# Fitting a minibinder to an RHS repeat protein

The surface this binder covered on its target, an RHS repeat protein from a Polyangiaceae bacterium, was a stretch of β-strands and loops bearing aromatic rings, aliphatic side chains and a few charges. Every structure and binding effect here was inferred by computation, not observed.

Target sequence: MDSGDVLASTDALGRVIAFGVDALRRVKTRTDTHAGKSLTTTWTWDTAPNGIGRLHMLESPDGIKTYTYSKRGQLEGMTLSVAGESFTARMTYDDVGRPKALQYPQPLGALPFGVTYEHDQHGHRIGVRDTYTNDAYWR

The starting binder, 78 residues long: QKEFEKFFEDYFDKEDKAAYKVFKKFFEKLKKYKKSKKSKKLFAALFDFFIDFHGDFFPTFGDGDFPELFDRAWLFFQ

The binder's second helix lay against target Y104, F113 and Y137, while its third crossed target M78, L80 and L102. Each candidate was compared with the working design, the best one up to that point.

## F49L, D56E and F57A

Binding-wise, this candidate was predicted to be about unchanged. In the third helix, binder L49 kept the phenylalanine's contacts with target M78, A89 and P105. Binder A57 lost target L102, while E56 gained a salt bridge to target R54. Gains may have offset losses, and the starting design stayed.

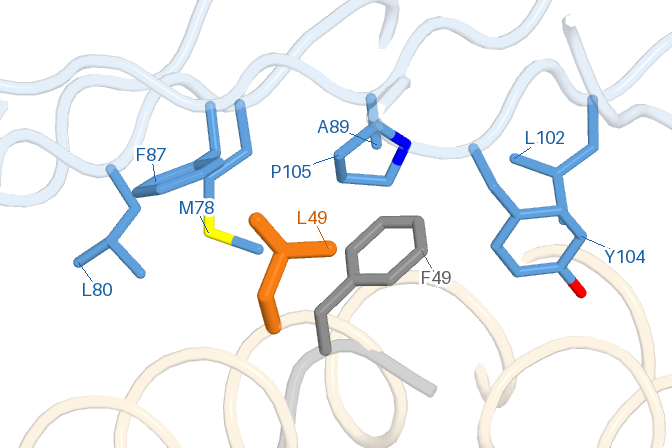
F49L near target M78, A89 and P105, with the old side chain gray, the new one orange and target residues blue. Only one of the repeated predictions is pictured each time, with dashes for its possible hydrogen bonds; some don't hold up in repeat predictions, and the text doesn't count them.

## K29I, H54N and D56A

The model said these changes strengthened the interface. In the second helix, binder I29 traded lysine's contact with target F113 and hydrogen bond to the target L111 backbone for packing on target P107, a plausible partner for a nonpolar side chain. Binder N54 preserved histidine's hydrogen bond to target Y104, and position 56 had no steady contact either way. None could be credited alone, and all three were carried forward.

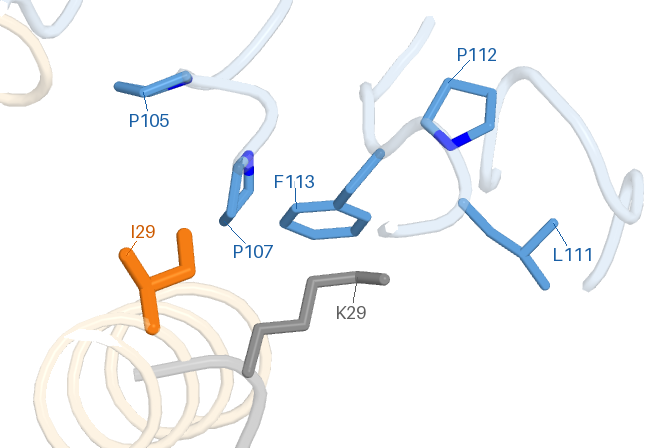
K29I beside target P107, L111 and F113.

## L46F

Next came L46F, whose computed binding was weaker than the working design's. Both side chains at this third-helix position met target L80 and F87, but binder F49 lost its hold on F87. The added ring may have crowded its neighbor.

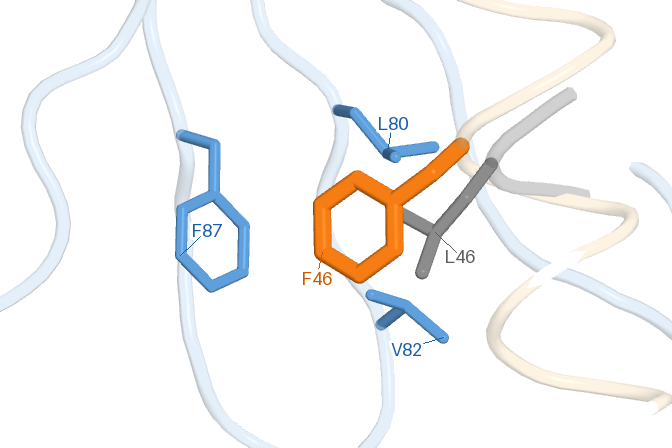
L46F with target L80, V82 and F87.

## L30F and F53M

With L30F and F53M built in, the binder was predicted to be a tighter partner. Binder L30, in the second helix, had made no steady contact, whereas F30 reached target F87, P105 and P107. Binder M53 let go of target L102 but kept M78, A89, Y104 and P105. The ring plausibly filled unused hydrophobic space, though the changes were not separated. Both joined the working design.

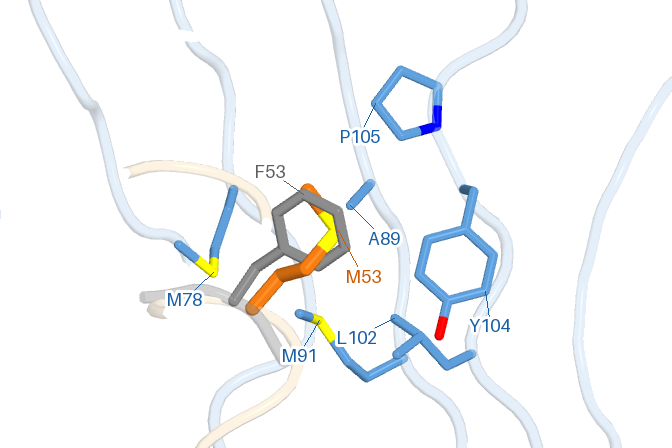
F53M among target M78, A89, L102 and Y104.

## A18S and F57A

Owing to this pair, the modelled complex weakened. Binder S18 still touched target Y137 and W138, but A57 gave up target M91, P99 and L102. That lost packing was a likely cost, though serine's polarity could also have mattered.

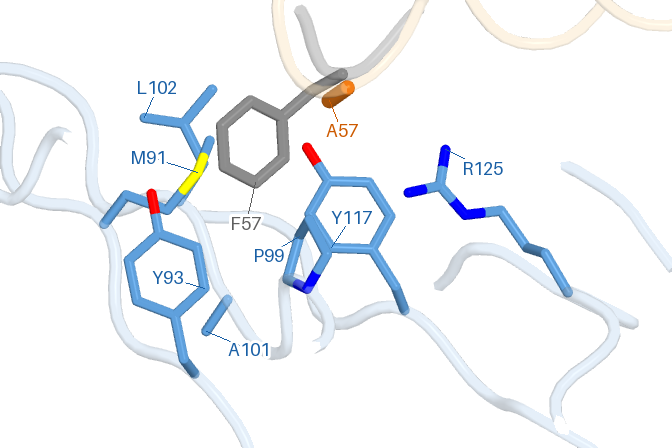
F57A near target M91, P99, L102 and Y117.

## V22Y and I29V

For predicted binding, these second-helix changes were detrimental. Binder Y22 hydrogen-bonded to the target P105 backbone but left target Y137, and the shorter V29 lost target F113. The binder shifted, breaking the salt bridge between its K25 and target D130. Tyrosine may have been too bulky for the original fit.

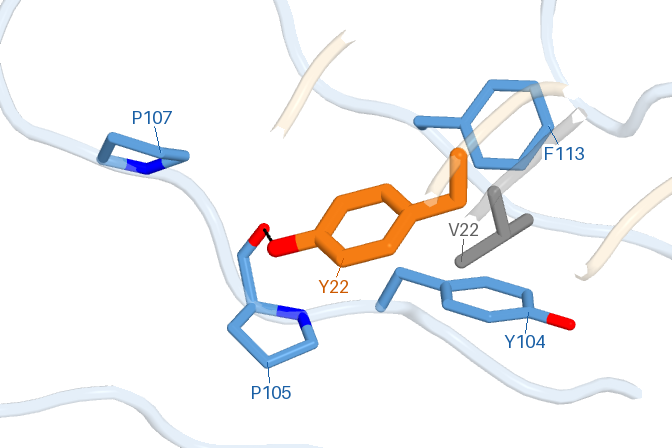
V22Y near target Y104, P105 and F113, with the old binder laid onto the new pose.

## A45L

Binding-wise, the A45L candidate was computed to be about the same. Alanine in the third helix had rested on target L80 and V82; leucine kept V82 and exchanged L80 for D62. The extra bulk brought no clear benefit, so alanine stayed.

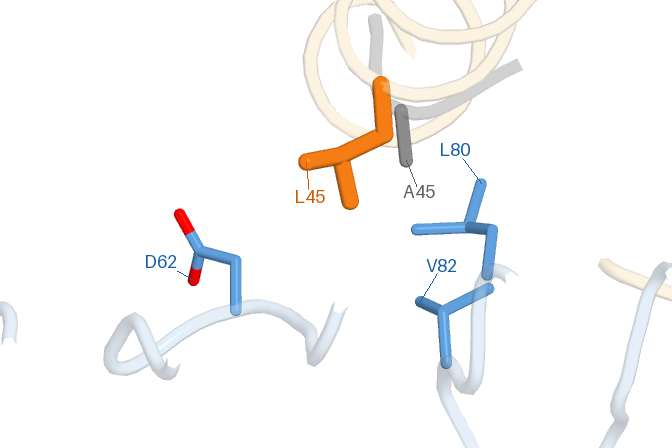
A45L beside target D62, L80 and V82.

## F7Y, K21L and F57A

The model said this trio weakened the interface. Binder position 7, in the first helix, had no steady target contact before or after, and L21 lay on target Y137 as lysine had. Binder A57 again shed target M91, P99 and L102, making it the leading suspect.

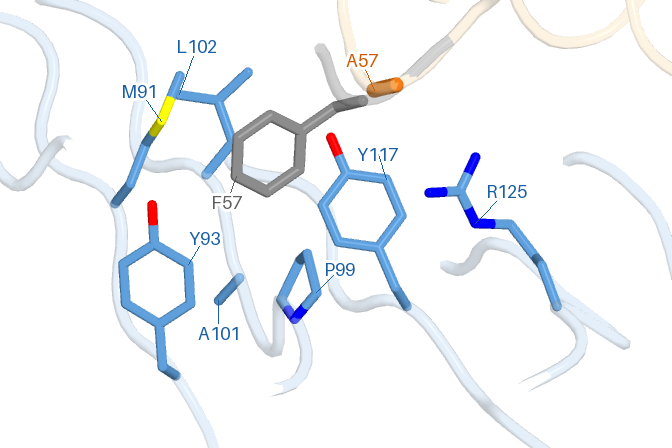
F57A with target M91, P99, L102 and R125.

## D48E and F50K

This pair of third-helix changes gave predicted binding far weaker than the working design's. Binder E48 kept aspartate's charge but lost its salt bridge to target K65. Binder K50 still touched target Y104, but put a charge where a hydrophobic ring had been. Either could have been costly.

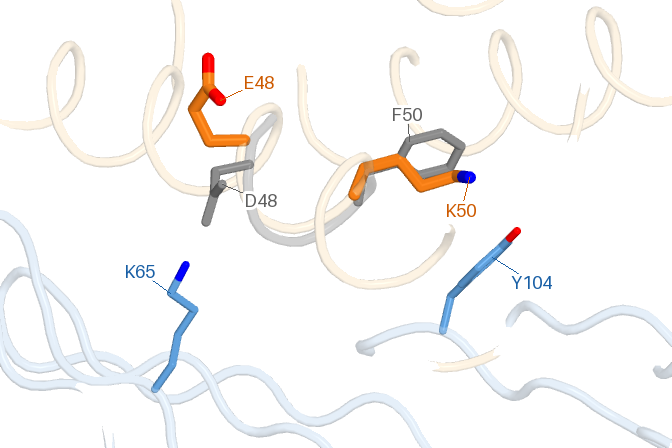
D48E and F50K with target K65 and Y104.

## K25G

With K25G, the binder was expected to be a looser partner. Lysine had laid its hydrocarbon stem on target F113 and paired its charge with target D130. Glycine did neither, and its flexibility may also have unsettled the second helix.

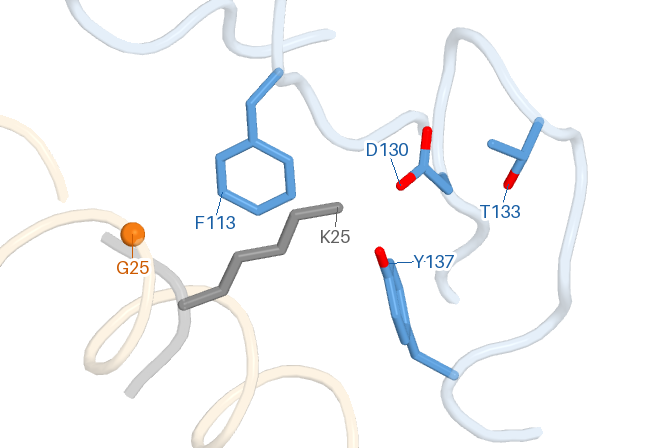
K25G near target F113 and D130.

## Y33W and M53Q

Owing to these changes, the modelled complex weakened greatly. Binder W33 added target E85 and F87 to its contact with P107, while Q53 lost target P105. Placing a polar amide among target M78, A89 and Y104 may have outweighed the extra packing, although tryptophan could have shared the blame.

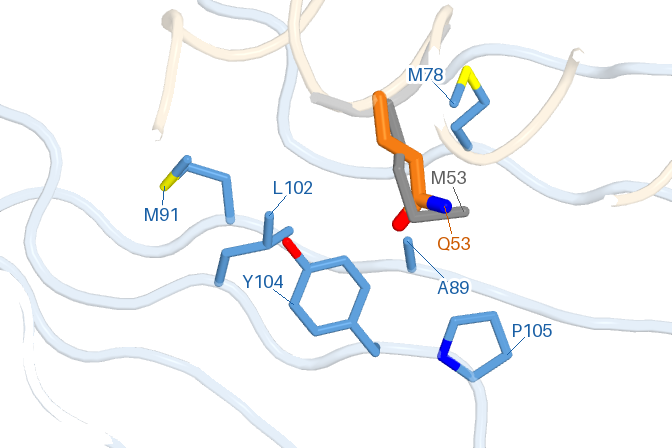
M53Q among target M78, A89, Y104 and P105.

## A18S and L46M

For computed binding, this combination was detrimental. Binder S18 lost target W138, and M46 left target F87 and only grazed L80. Leucine's compact, branched shape may have suited position 46 better than either a flexible chain or a ring.

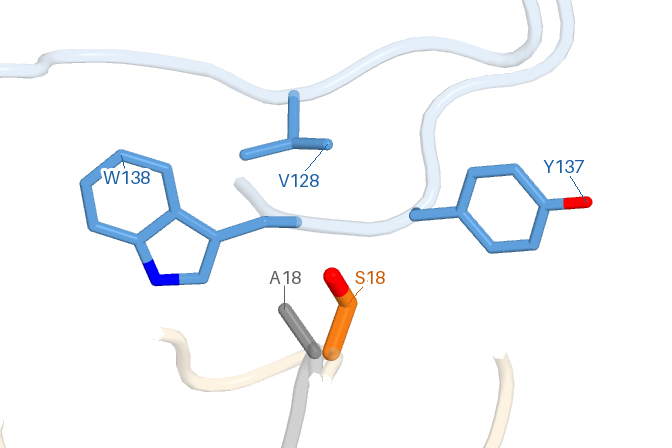
A18S beside target Y137 and W138.

## A18Y

Binding-wise, A18Y was predicted to be impaired. At this end of the second helix, tyrosine kept alanine's contacts with target Y137 and W138 and added V128. Farther away, binder A45 lost target L80. The local contacts did not explain the decline.

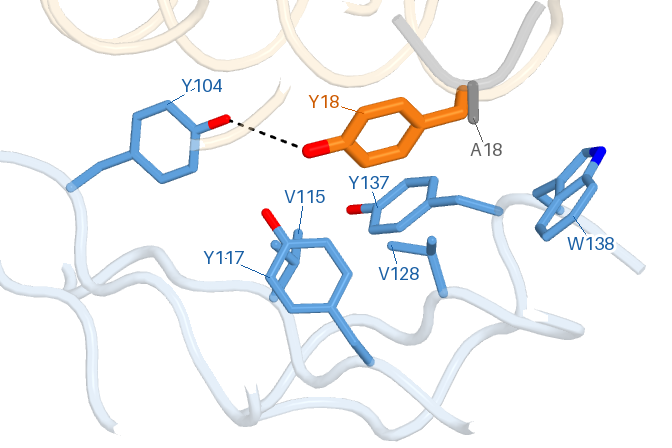
A18Y with target V128, Y137 and W138.

## F26S and K41Y

The model said these changes greatly weakened the interface. Binder S26 kept target Y104 but lost P105, and nearby binder F30 came off target P105 and P107. Position 41 only brushed target D62 with either side chain. Removing the ring at 26 probably hollowed out a hydrophobic cluster.

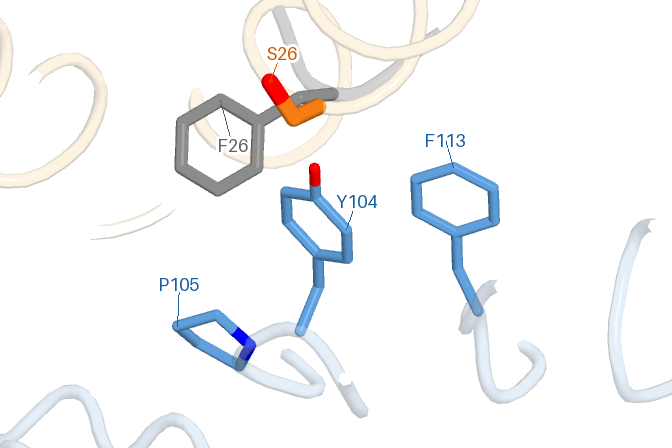
F26S near target Y104, P105 and F113.

## F57H

For F57H, computed binding was stronger than the working design's. Histidine gave up target M91 but retained packing on target P99, L102 and Y117 and the backbone hydrogen bond to target R125. It also hydrogen-bonded to Y117, so a ring with polar atoms seemed to suit this edge of the site. H57 was carried forward.

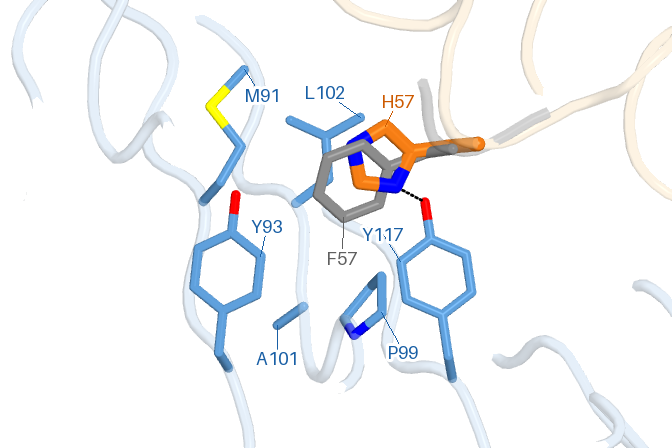
F57H among target P99, L102 and Y117.

## F49L

With F49L alone, the binder was predicted to be a much looser partner. Leucine kept target M78, L80 and P105 but lost K65, T79 and F87. The first candidate had tolerated this change, but alongside others, and when binder F49 had less extensive contacts to lose.

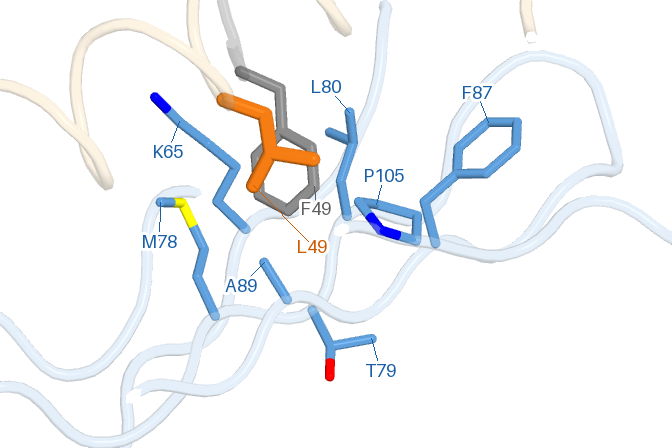
F49L with target K65, M78, T79, L80 and F87.

## A45L

Owing to A45L, now made in the design carrying H57, the modelled complex weakened sharply. Leucine touched target D62 but neither L80 nor V82, and binder K25 lost its salt bridge to target D130. Since the same change had been neutral earlier, room for bulk here apparently depended on the rest of the binder.

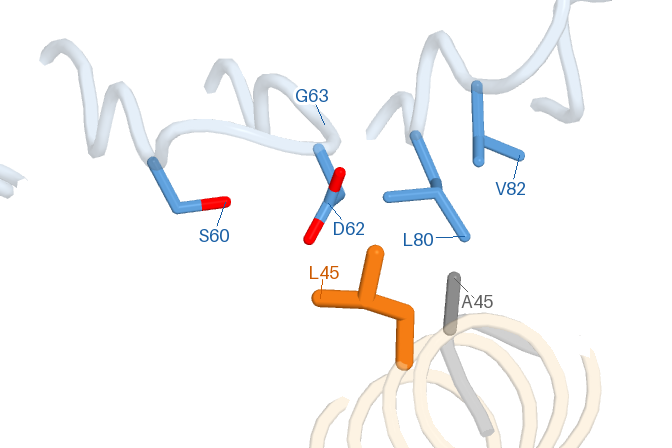
A45L near target D62, L80 and V82.

## H57A

For predicted binding, H57A was strongly detrimental. Alanine only skimmed target P99, losing the packing on target L102 and Y117 and the hydrogen bonds to Y117 and R125. This isolated change suggested that the ring anchored this end of the third helix, a role that companion changes may have masked in the first candidate.

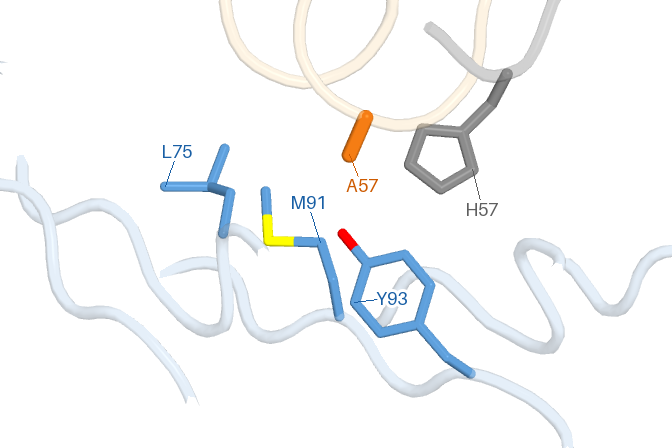
H57A near target L75, M91 and Y93, with the old binder laid onto the new pose.

## The final design

The best design was the F57H candidate, which also carried K29I, L30F, F53M, H54N and D56A. Its predicted binding was far better than the starting design's, and its interface was modelled with confidence.

Final sequence: QKEFEKFFEDYFDKEDKAAYKVFKKFFEIFKKYKKSKKSKKLFAALFDFFIDMNGAHFPTFGDGDFPELFDRAWLFFQ

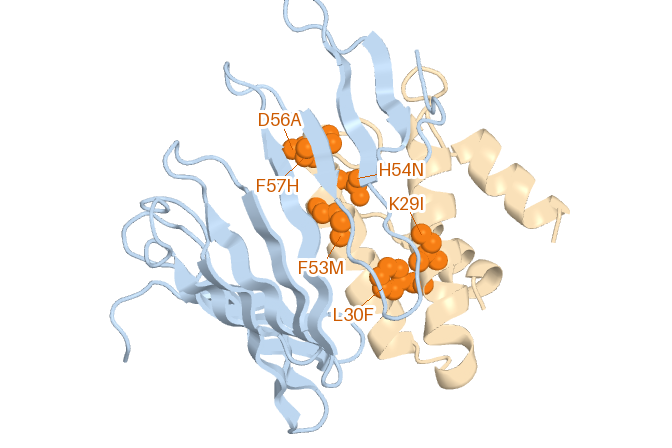
The final complex, with the target pale blue, the binder pale orange and side chains that differ from the start as orange spheres.

## What this target wants from a binder

The predictions favored a hydrophobic center over target M78, F87, Y104, P105 and P107. On the binder, that meant phenylalanines at 26, 30 and 49, isoleucine at 29, leucine at 46 and methionine at 53, although several of these were only tested in combination. Small side chains sufficed at binder A18, V22 and A45.

Around that center, the predictions favored matched polar partners: binder K25 with target D130, binder D48 with target K65, and binder N54 with target Y104. Binder position 57 did best with histidine, which could both pack on target Y117 and hydrogen-bond to it.

They argued against trimming the binder's side chains at 25, 49 or 57 and against adding bulk at 18, 22, 45 or 46. Candidates with polar replacements at 26, 50 or 53 also fared poorly. A change tolerated in one design could be predicted to cost heavily in another.